# Side-chain substitutions in a minibinder for mitomycin resistance protein

Our target was the bacterial mitomycin resistance protein.

Target sequence: MNPTKVCRTRLYTLTDLPNIGEAMAEDLRLLGYETPQDITGSDPVIMYEMLCAVTGVRQDLCVIDVFWSVTDFLAGQPAQPWWNYTGQRKAYLNEMAKLR

Starting binder sequence: SVPAVEAELREMFRFIFRNEAGVIPSQRKIDRLVERVMRRAAGASPDELKGRVEEVIRSFVEALARIEGIEATEELIEDLTEMALSVLKEL

Backbone model:
């Protein structure tokens, strides 16, 4: 759903979440999520890694940004466009590269 | 850097088309879109930038709609434009 249309008191299906259309909802179902509440407390980077593992395909890194927008929203942050998370995702991945 | 911004735009454009339109334009079409966005953004004043980027994106989406039968929605055009503007700020 477009983040500007998201209603925090009407979270019934996965597509009620910010940035989640049918394609991303199917990806979340592959991870075993059925409802928005099932995602609460999940780590967006781990979610991405699990999706790559389950599908056997390297997913676009933008999927991390979408998952991060969802987990932040469920943690009480405002619904935002997923591309607002790209900067923090890049910083995270750059820090991980330094640790290896 | 310019190459890093171009690579980001390619990835993010492809993702938005897949996620919102259900069609991934060919790599050649994505490369052309990025080239035109970068060319129209070059030398743009802050007041000109959004309009120039939106014009390129709208033209591309409308052409893609005629050729591949996707729905050219204002939401798709707005999302592509706002994402591109966000990435371009990194320059």
């Amino acid at each position: 759903m477009n983040p500007t249309k998201v209603c925090r008191t009407r979270l019934y299906t996965l597509t009620d979440l910010p940035n989640i259309g049918e394609a991303m909802a199917e990806d979340l179902r592959l991870l075993g999520y059925e409802t928005p509440q099932d995602i609460t407390g999940s780590d967006p980077v781990i979610m991405y890694e699990m999706l790559c593992a389950v599908t056997g395909v390297r997913q676009d890194l933008c999927v991390i940004d979408v998952f991060w927008s969802v987990t932040d929203f469920l943690a009480g942050q405002p619904a935002q466009p997923w591309w607002n998370y790209t900067g923090q995702r890049k910083a995270y991945l750059n820090e991980m590269a330094k640790l290896r | 850097s310019v190459p890093a911004v171009e690579a980001e735009l390619r990835e993010m454009f492809r993702f938005i088309f897949r996620n919102e339109a259900g069609v991934i334009p060919s790599q050649r079409k994505i490369d052309r879109l990025v080239e035109r966005v970068m060319r129209r953004a070059a030398g743009a004043s802050p007041d000109e930038l959004k309009g120039r980027v939106e014009e390129v994106i709208r033209s591309f989406v409308e052409a893609l709609a005629r050729i591949e039968g996707i729905e050219a929605t204002e939401e798709l055009i707005e999302d592509l434009t706002e994402m591109a503007l966000s990435v371009l700020k990194e320059l």

Every structure and binding effect here was computed, and none was measured.

## 1. Glu11→Val + Phe15→Arg

Glu11→Val + Phe15→Arg, in the binder's first helix, likely disfavored complex formation. Phe15 had nestled among target Met24, Cys62, Val63, Val66 and Trp82. Arginine kept Cys62 and Trp82 and formed a salt bridge with target Asp60, while position 11 shifted from Cys62 to Asp60. Perhaps the new charge pair could not repay the lost hydrophobic packing. The start remained the running best.

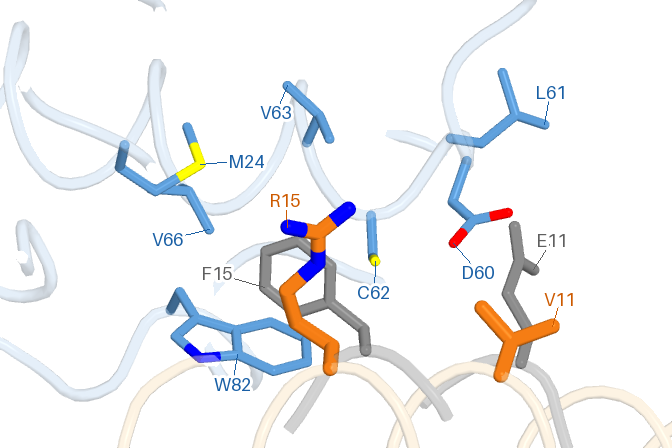
Glu11→Val + Phe15→Arg near target Asp60, Cys62 and Trp82, with old side chains gray, new ones orange and target residues blue. In every panel, a dashed line is a polar contact in that particular model; the discussion ignores those that don't recur across predictions.

## 2. Glu11→Arg + Asp79→Ala

For Glu11→Arg + Asp79→Ala, the predicted result was a large loss of binding relative to the running best. Binder Glu11 had rested against target Cys62, and Asp79, in the binder's fourth helix, against target Trp83. The variant could not be placed reliably on the target, leaving us no new contacts to examine.

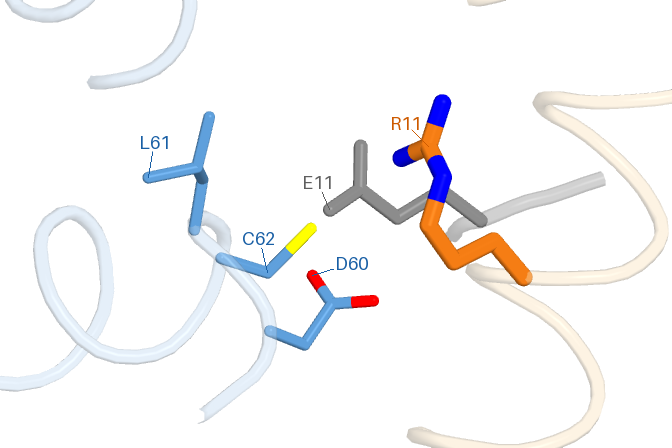
Glu11→Arg beside target Asp60, Leu61 and Cys62.

## 3. Met12→Ile

There was reason to expect that Met12→Ile made binding much weaker. This first-helix methionine had lain against target Trp82, Trp83 and Thr86. No dependable complex emerged with isoleucine, so we could only infer a cause: its branch close to the backbone may have fitted poorly where a flexible chain had been.

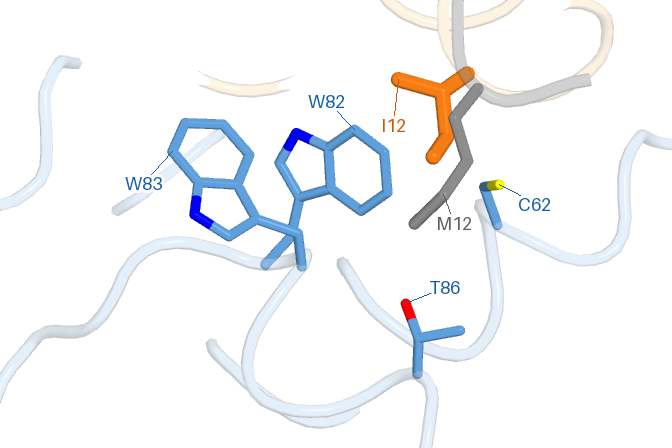
Met12→Ile with target Cys62, Trp82, Trp83 and Thr86.

## 4. Asn19→Tyr + Ser86→Ile

Given Asn19→Tyr + Ser86→Ile, predicted binding dropped sharply. Binder Asn19 had only grazed the target's own Asn19, Ala23 and Met24, and binder Ser86 had brushed target Trp83. Larger side chains may have crowded these margins, but the binder's placement was too uncertain to tell.

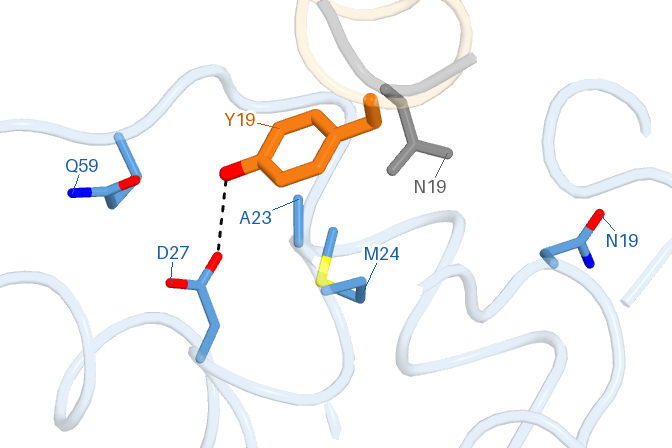
Binder Asn19→Tyr near target Asn19, Ala23 and Met24.

## 5. Phe15→Leu

Per the model, Phe15→Leu probably boosted affinity greatly, and it became the running best. Leucine kept target Cys62, Val66 and Trp82, though here it let go of Met24 and Val63. Binder Met12 lost target Thr86, but binder Arg18 reached target Ala23, and binder Asn19 hydrogen-bonded to the backbone of target Asn19. A smaller hydrophobic residue plausibly let the helix settle more comfortably.

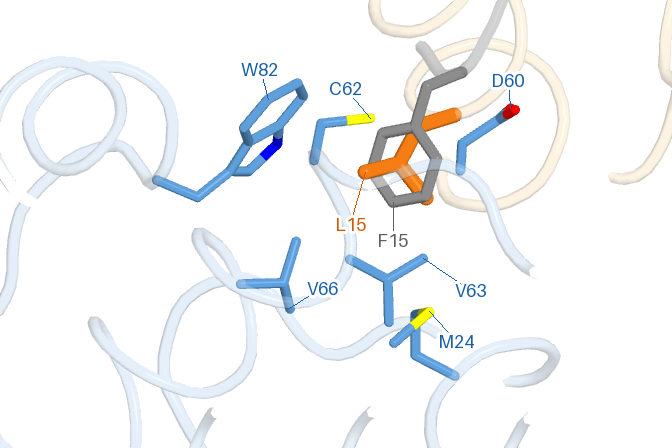
Phe15→Leu among target Met24, Cys62, Val63, Val66 and Trp82.

## 6. Glu8→Asp

The computed verdict on Glu8→Asp was improved binding, and it was carried forward alongside Leu15. Both acids formed a salt bridge from the first helix to target Lys90. Elsewhere, binder Asn19 gained target Met24, while binder Glu90 lost its own bridge to Lys90. The shorter acid may simply have suited the spacing better.

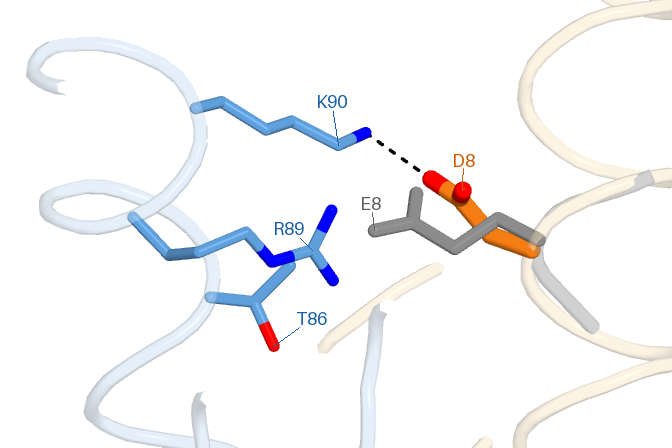
Glu8→Asp beside target Thr86, Arg89 and Lys90.

## 7. Asp47→Gly

Asp47→Gly likely left complex formation about as it was. Neither residue, in the binder's third helix, made lasting contact with the target, which may explain why losing a charge mattered so little. The substitution was not kept.

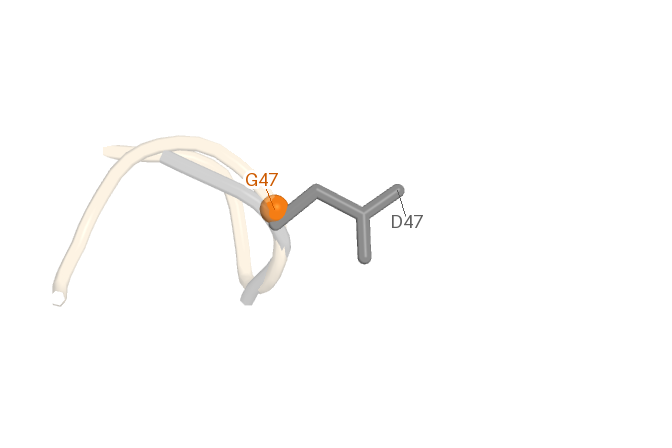
Asp47→Gly, with no target residue near enough to draw.

## 8. Glu11→Arg + Ile16→Glu

For Glu11→Arg + Ile16→Glu, modelled binding showed a large loss against the running best. Arg11 still touched target Asp60 but gave up glutamate's packing and backbone hydrogen bond with target Cys62. Binder Ile16 had touched target Trp82 and Trp83, whereas Glu16 only hydrogen-bonded to Trp82. Binder Leu15 also lost target Val66. A charge against the aromatic patch may have been costly, though either substitution could have contributed.

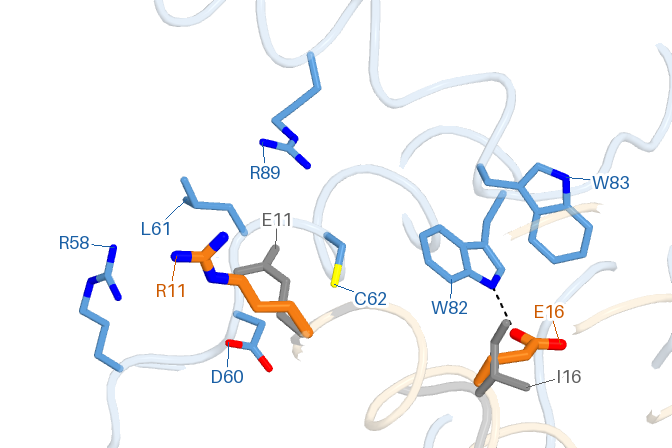
Glu11→Arg + Ile16→Glu with target Asp60, Cys62, Trp82 and Trp83.

## 9. Met12→Gln + Ile16→Val

Met12→Gln + Ile16→Val was expected to make binding neither appreciably stronger nor weaker, so the running best stood. Both positions kept target Trp82 and lost Trp83. Meanwhile, binder Met83 reached Trp82 and binder Glu90 paired with target Lys90, gains that possibly offset the thinner packing.

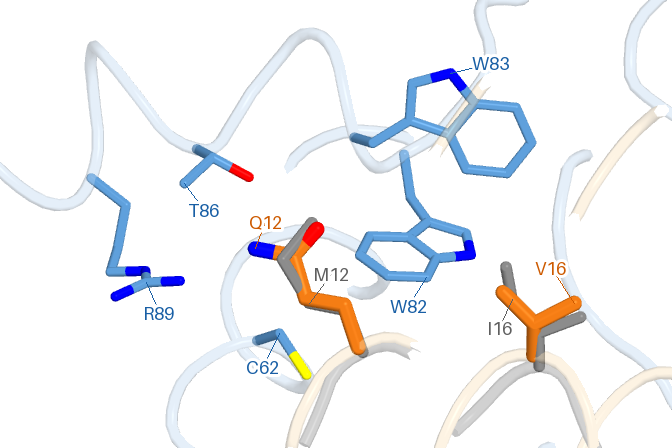
Met12→Gln + Ile16→Val near target Cys62, Trp82 and Trp83.

## 10. Glu11→Pro + Ile67→Glu

With Glu11→Pro + Ile67→Glu, predicted binding rose, and both joined the running best. Binder Glu11 had held its negative charge close to target Asp60. Proline still touched Asp60 without that repulsion, although it lost target Cys62 and usually strains a helix. Binder position 67, in the third helix, made no stable target contact before or after. Charge relief was a plausible cause, but neither substitution was tested alone.

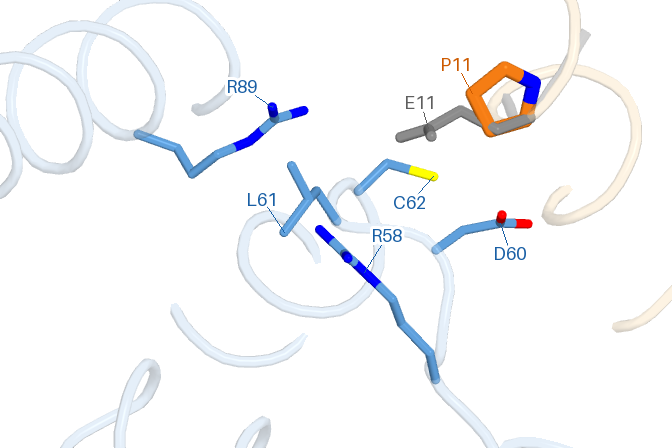
Glu11→Pro beside target Arg58, Asp60 and Cys62.

## 11. Met83→Phe

According to the model, Met83→Phe probably lowered affinity a great deal. Both side chains leaned from the fourth helix onto target Trp83, and binder Asn19 lost target Met24. A rigid ring may have fitted less well than pliable methionine, but the contacts did not explain so large a loss.

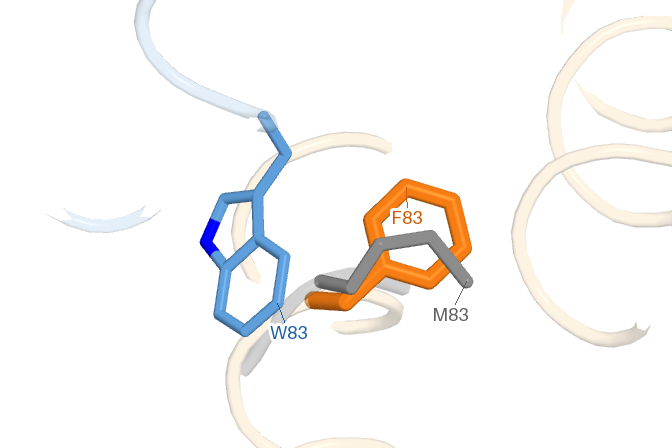
Binder Met83→Phe against target Trp83.

## 12. Asp8→Leu + Glu75→Asp

The predicted verdict on Asp8→Leu + Glu75→Asp was reduced binding. Leu8 forfeited the salt bridge to target Lys90 and merely skimmed it and Thr86. In the binder's fourth helix, the shorter Asp75 kept the bridge to target Lys5 but lost the hydrogen bond and packing with target Asn2. Either missing polar link could have mattered.

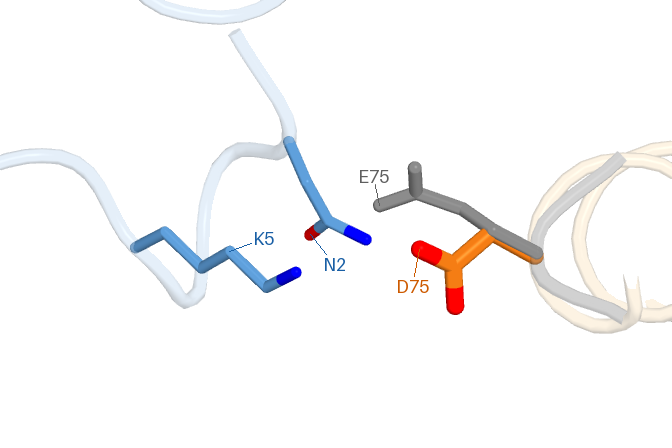
Glu75→Asp with target Asn2 and Lys5.

## 13. Met12→Lys

Met12→Lys likely had little effect on complex formation, and methionine stayed. Lysine kept target Cys62 and Trp82, exchanging Trp83 for packing and a hydrogen bond with Thr86. Its long, unbranched stem apparently stood in for methionine, suggesting that shape counted for more than polarity here.

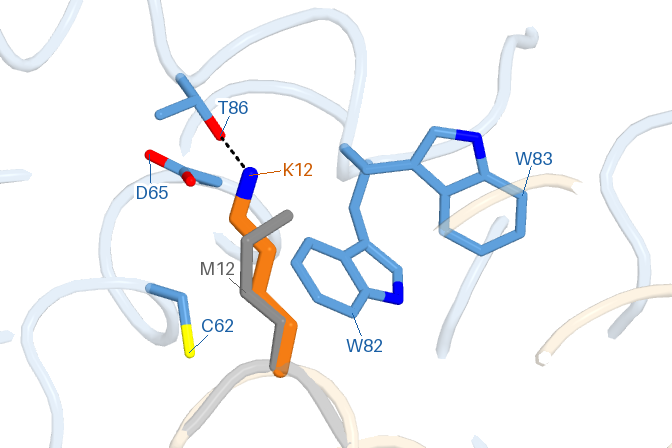
Met12→Lys among target Cys62, Trp82, Trp83 and Thr86.

## 14. Asp8→Glu + Arg18→Glu

When binding was computed for Asp8→Glu + Arg18→Glu, the result was a loss relative to the running best. Glu8 still paired with target Lys90, but undid an earlier favorable step. Binder Glu18 kept target Ala23 while losing arginine's salt bridge to target Asp27, which another acid could not supply. Both substitutions may have contributed.

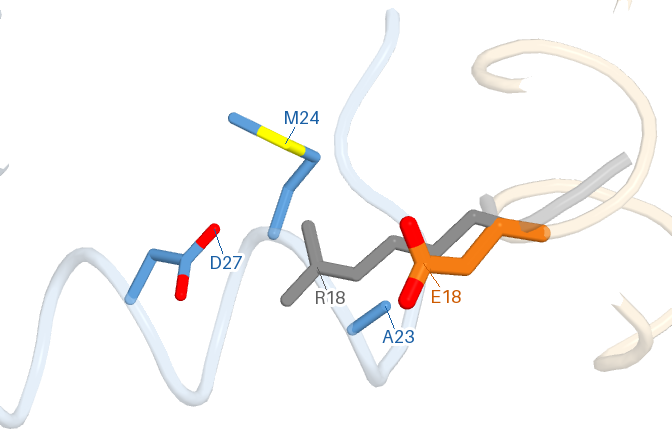
Arg18→Glu near target Ala23, Met24 and Asp27.

## 15. Asp79→Ser

There was reason to expect that Asp79→Ser left binding about level, and it was not carried forward. The binder's aspartate had rested on target Trp83, which the smaller serine scarcely reached. That contact therefore seemed to contribute little.

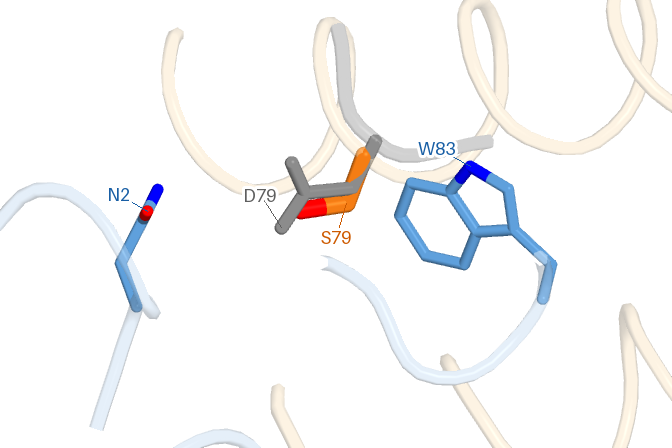
Asp79→Ser with target Asn2 and Trp83.

## 16. Ile16→Trp

Given Ile16→Trp, modelled binding dropped. Isoleucine had touched target Trp82 and Trp83, but the new ring met only Trp82. Although binder Met83 gained Trp82, binder Leu15, Glu75 and Asp79 lost their packing with target Val66, Asn2 and Trp83, respectively. The added bulk may have nudged both contacting helices out of place.

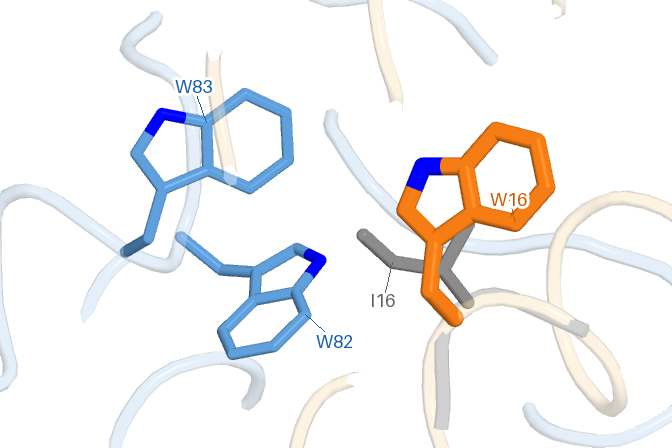
Ile16→Trp beside target Trp82 and Trp83.

## 17. Asp8→Lys + Met12→Gln

Per the model, Asp8→Lys + Met12→Gln probably lowered affinity severely. Binder Lys8 put a positive charge beside target Lys90, where a salt bridge had been. Gln12 kept target Cys62 and Trp82 but lost Trp83. Since glutamine had been tolerated in design 9, repulsion seemed the likelier cause, though no design isolated it.

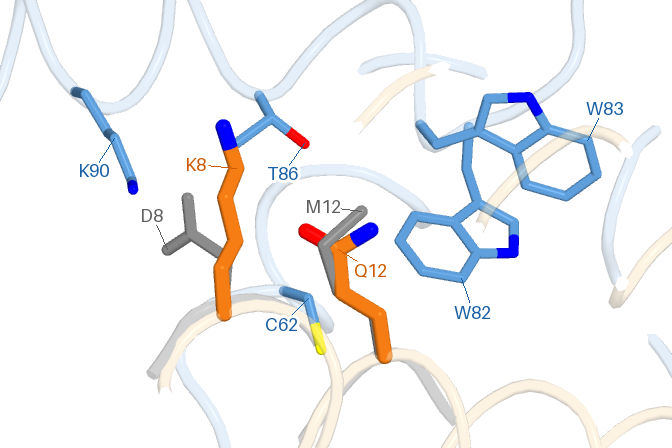
Asp8→Lys + Met12→Gln with target Cys62, Trp82, Trp83 and Lys90.

## What the predictions favored

The overall best was design 10, carrying Glu8→Asp + Glu11→Pro + Phe15→Leu + Ile67→Glu. Its predicted binding was far better than the start's, and its interface was modelled with confidence.

Final binder sequence: SVPAVEADLRPMFRLIFRNEAGVIPSQRKIDRLVERVMRRAAGASPDELKGRVEEVIRSFVEALAREEGIEATEELIEDLTEMALSVLKEL

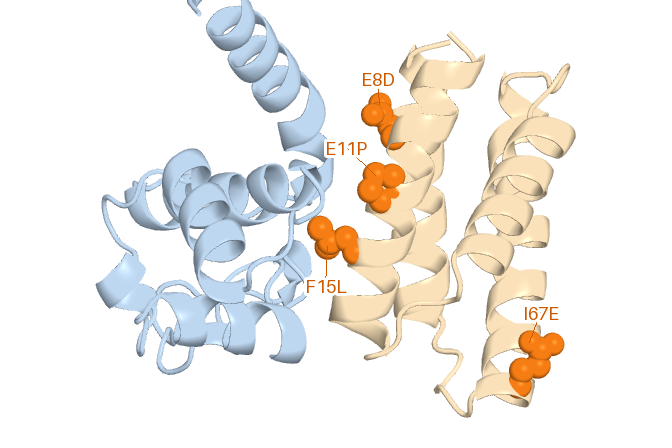
The whole final complex, with the target pale blue, the binder pale orange and side chains differing from the start as orange spheres.

So what did this target want? At the center, the predictions favored moderately sized hydrophobic side chains against target Cys62, Val63, Val66, Trp82 and Trp83: leucine at binder position 15, isoleucine at 16 and methionine at 83. Aromatic rings fared worse at all three. Position 12 appeared to need a flexible chain without an early branch, such as methionine or lysine.

Around that center, the favored design matched charges, pairing binder Asp8, Arg14, Arg18 and Glu75 with target Lys90, Asp60, Asp27 and Lys5, respectively. It also set a neutral Pro11 beside target Asp60 and kept binder Asn19 for hydrogen bonds to the target backbone. The predictions argued against extra bulk in the center and isoleucine at 12 and, more tentatively because those substitutions came in pairs, against charges at 15 or 16 and broken salt bridges at 8 or 18.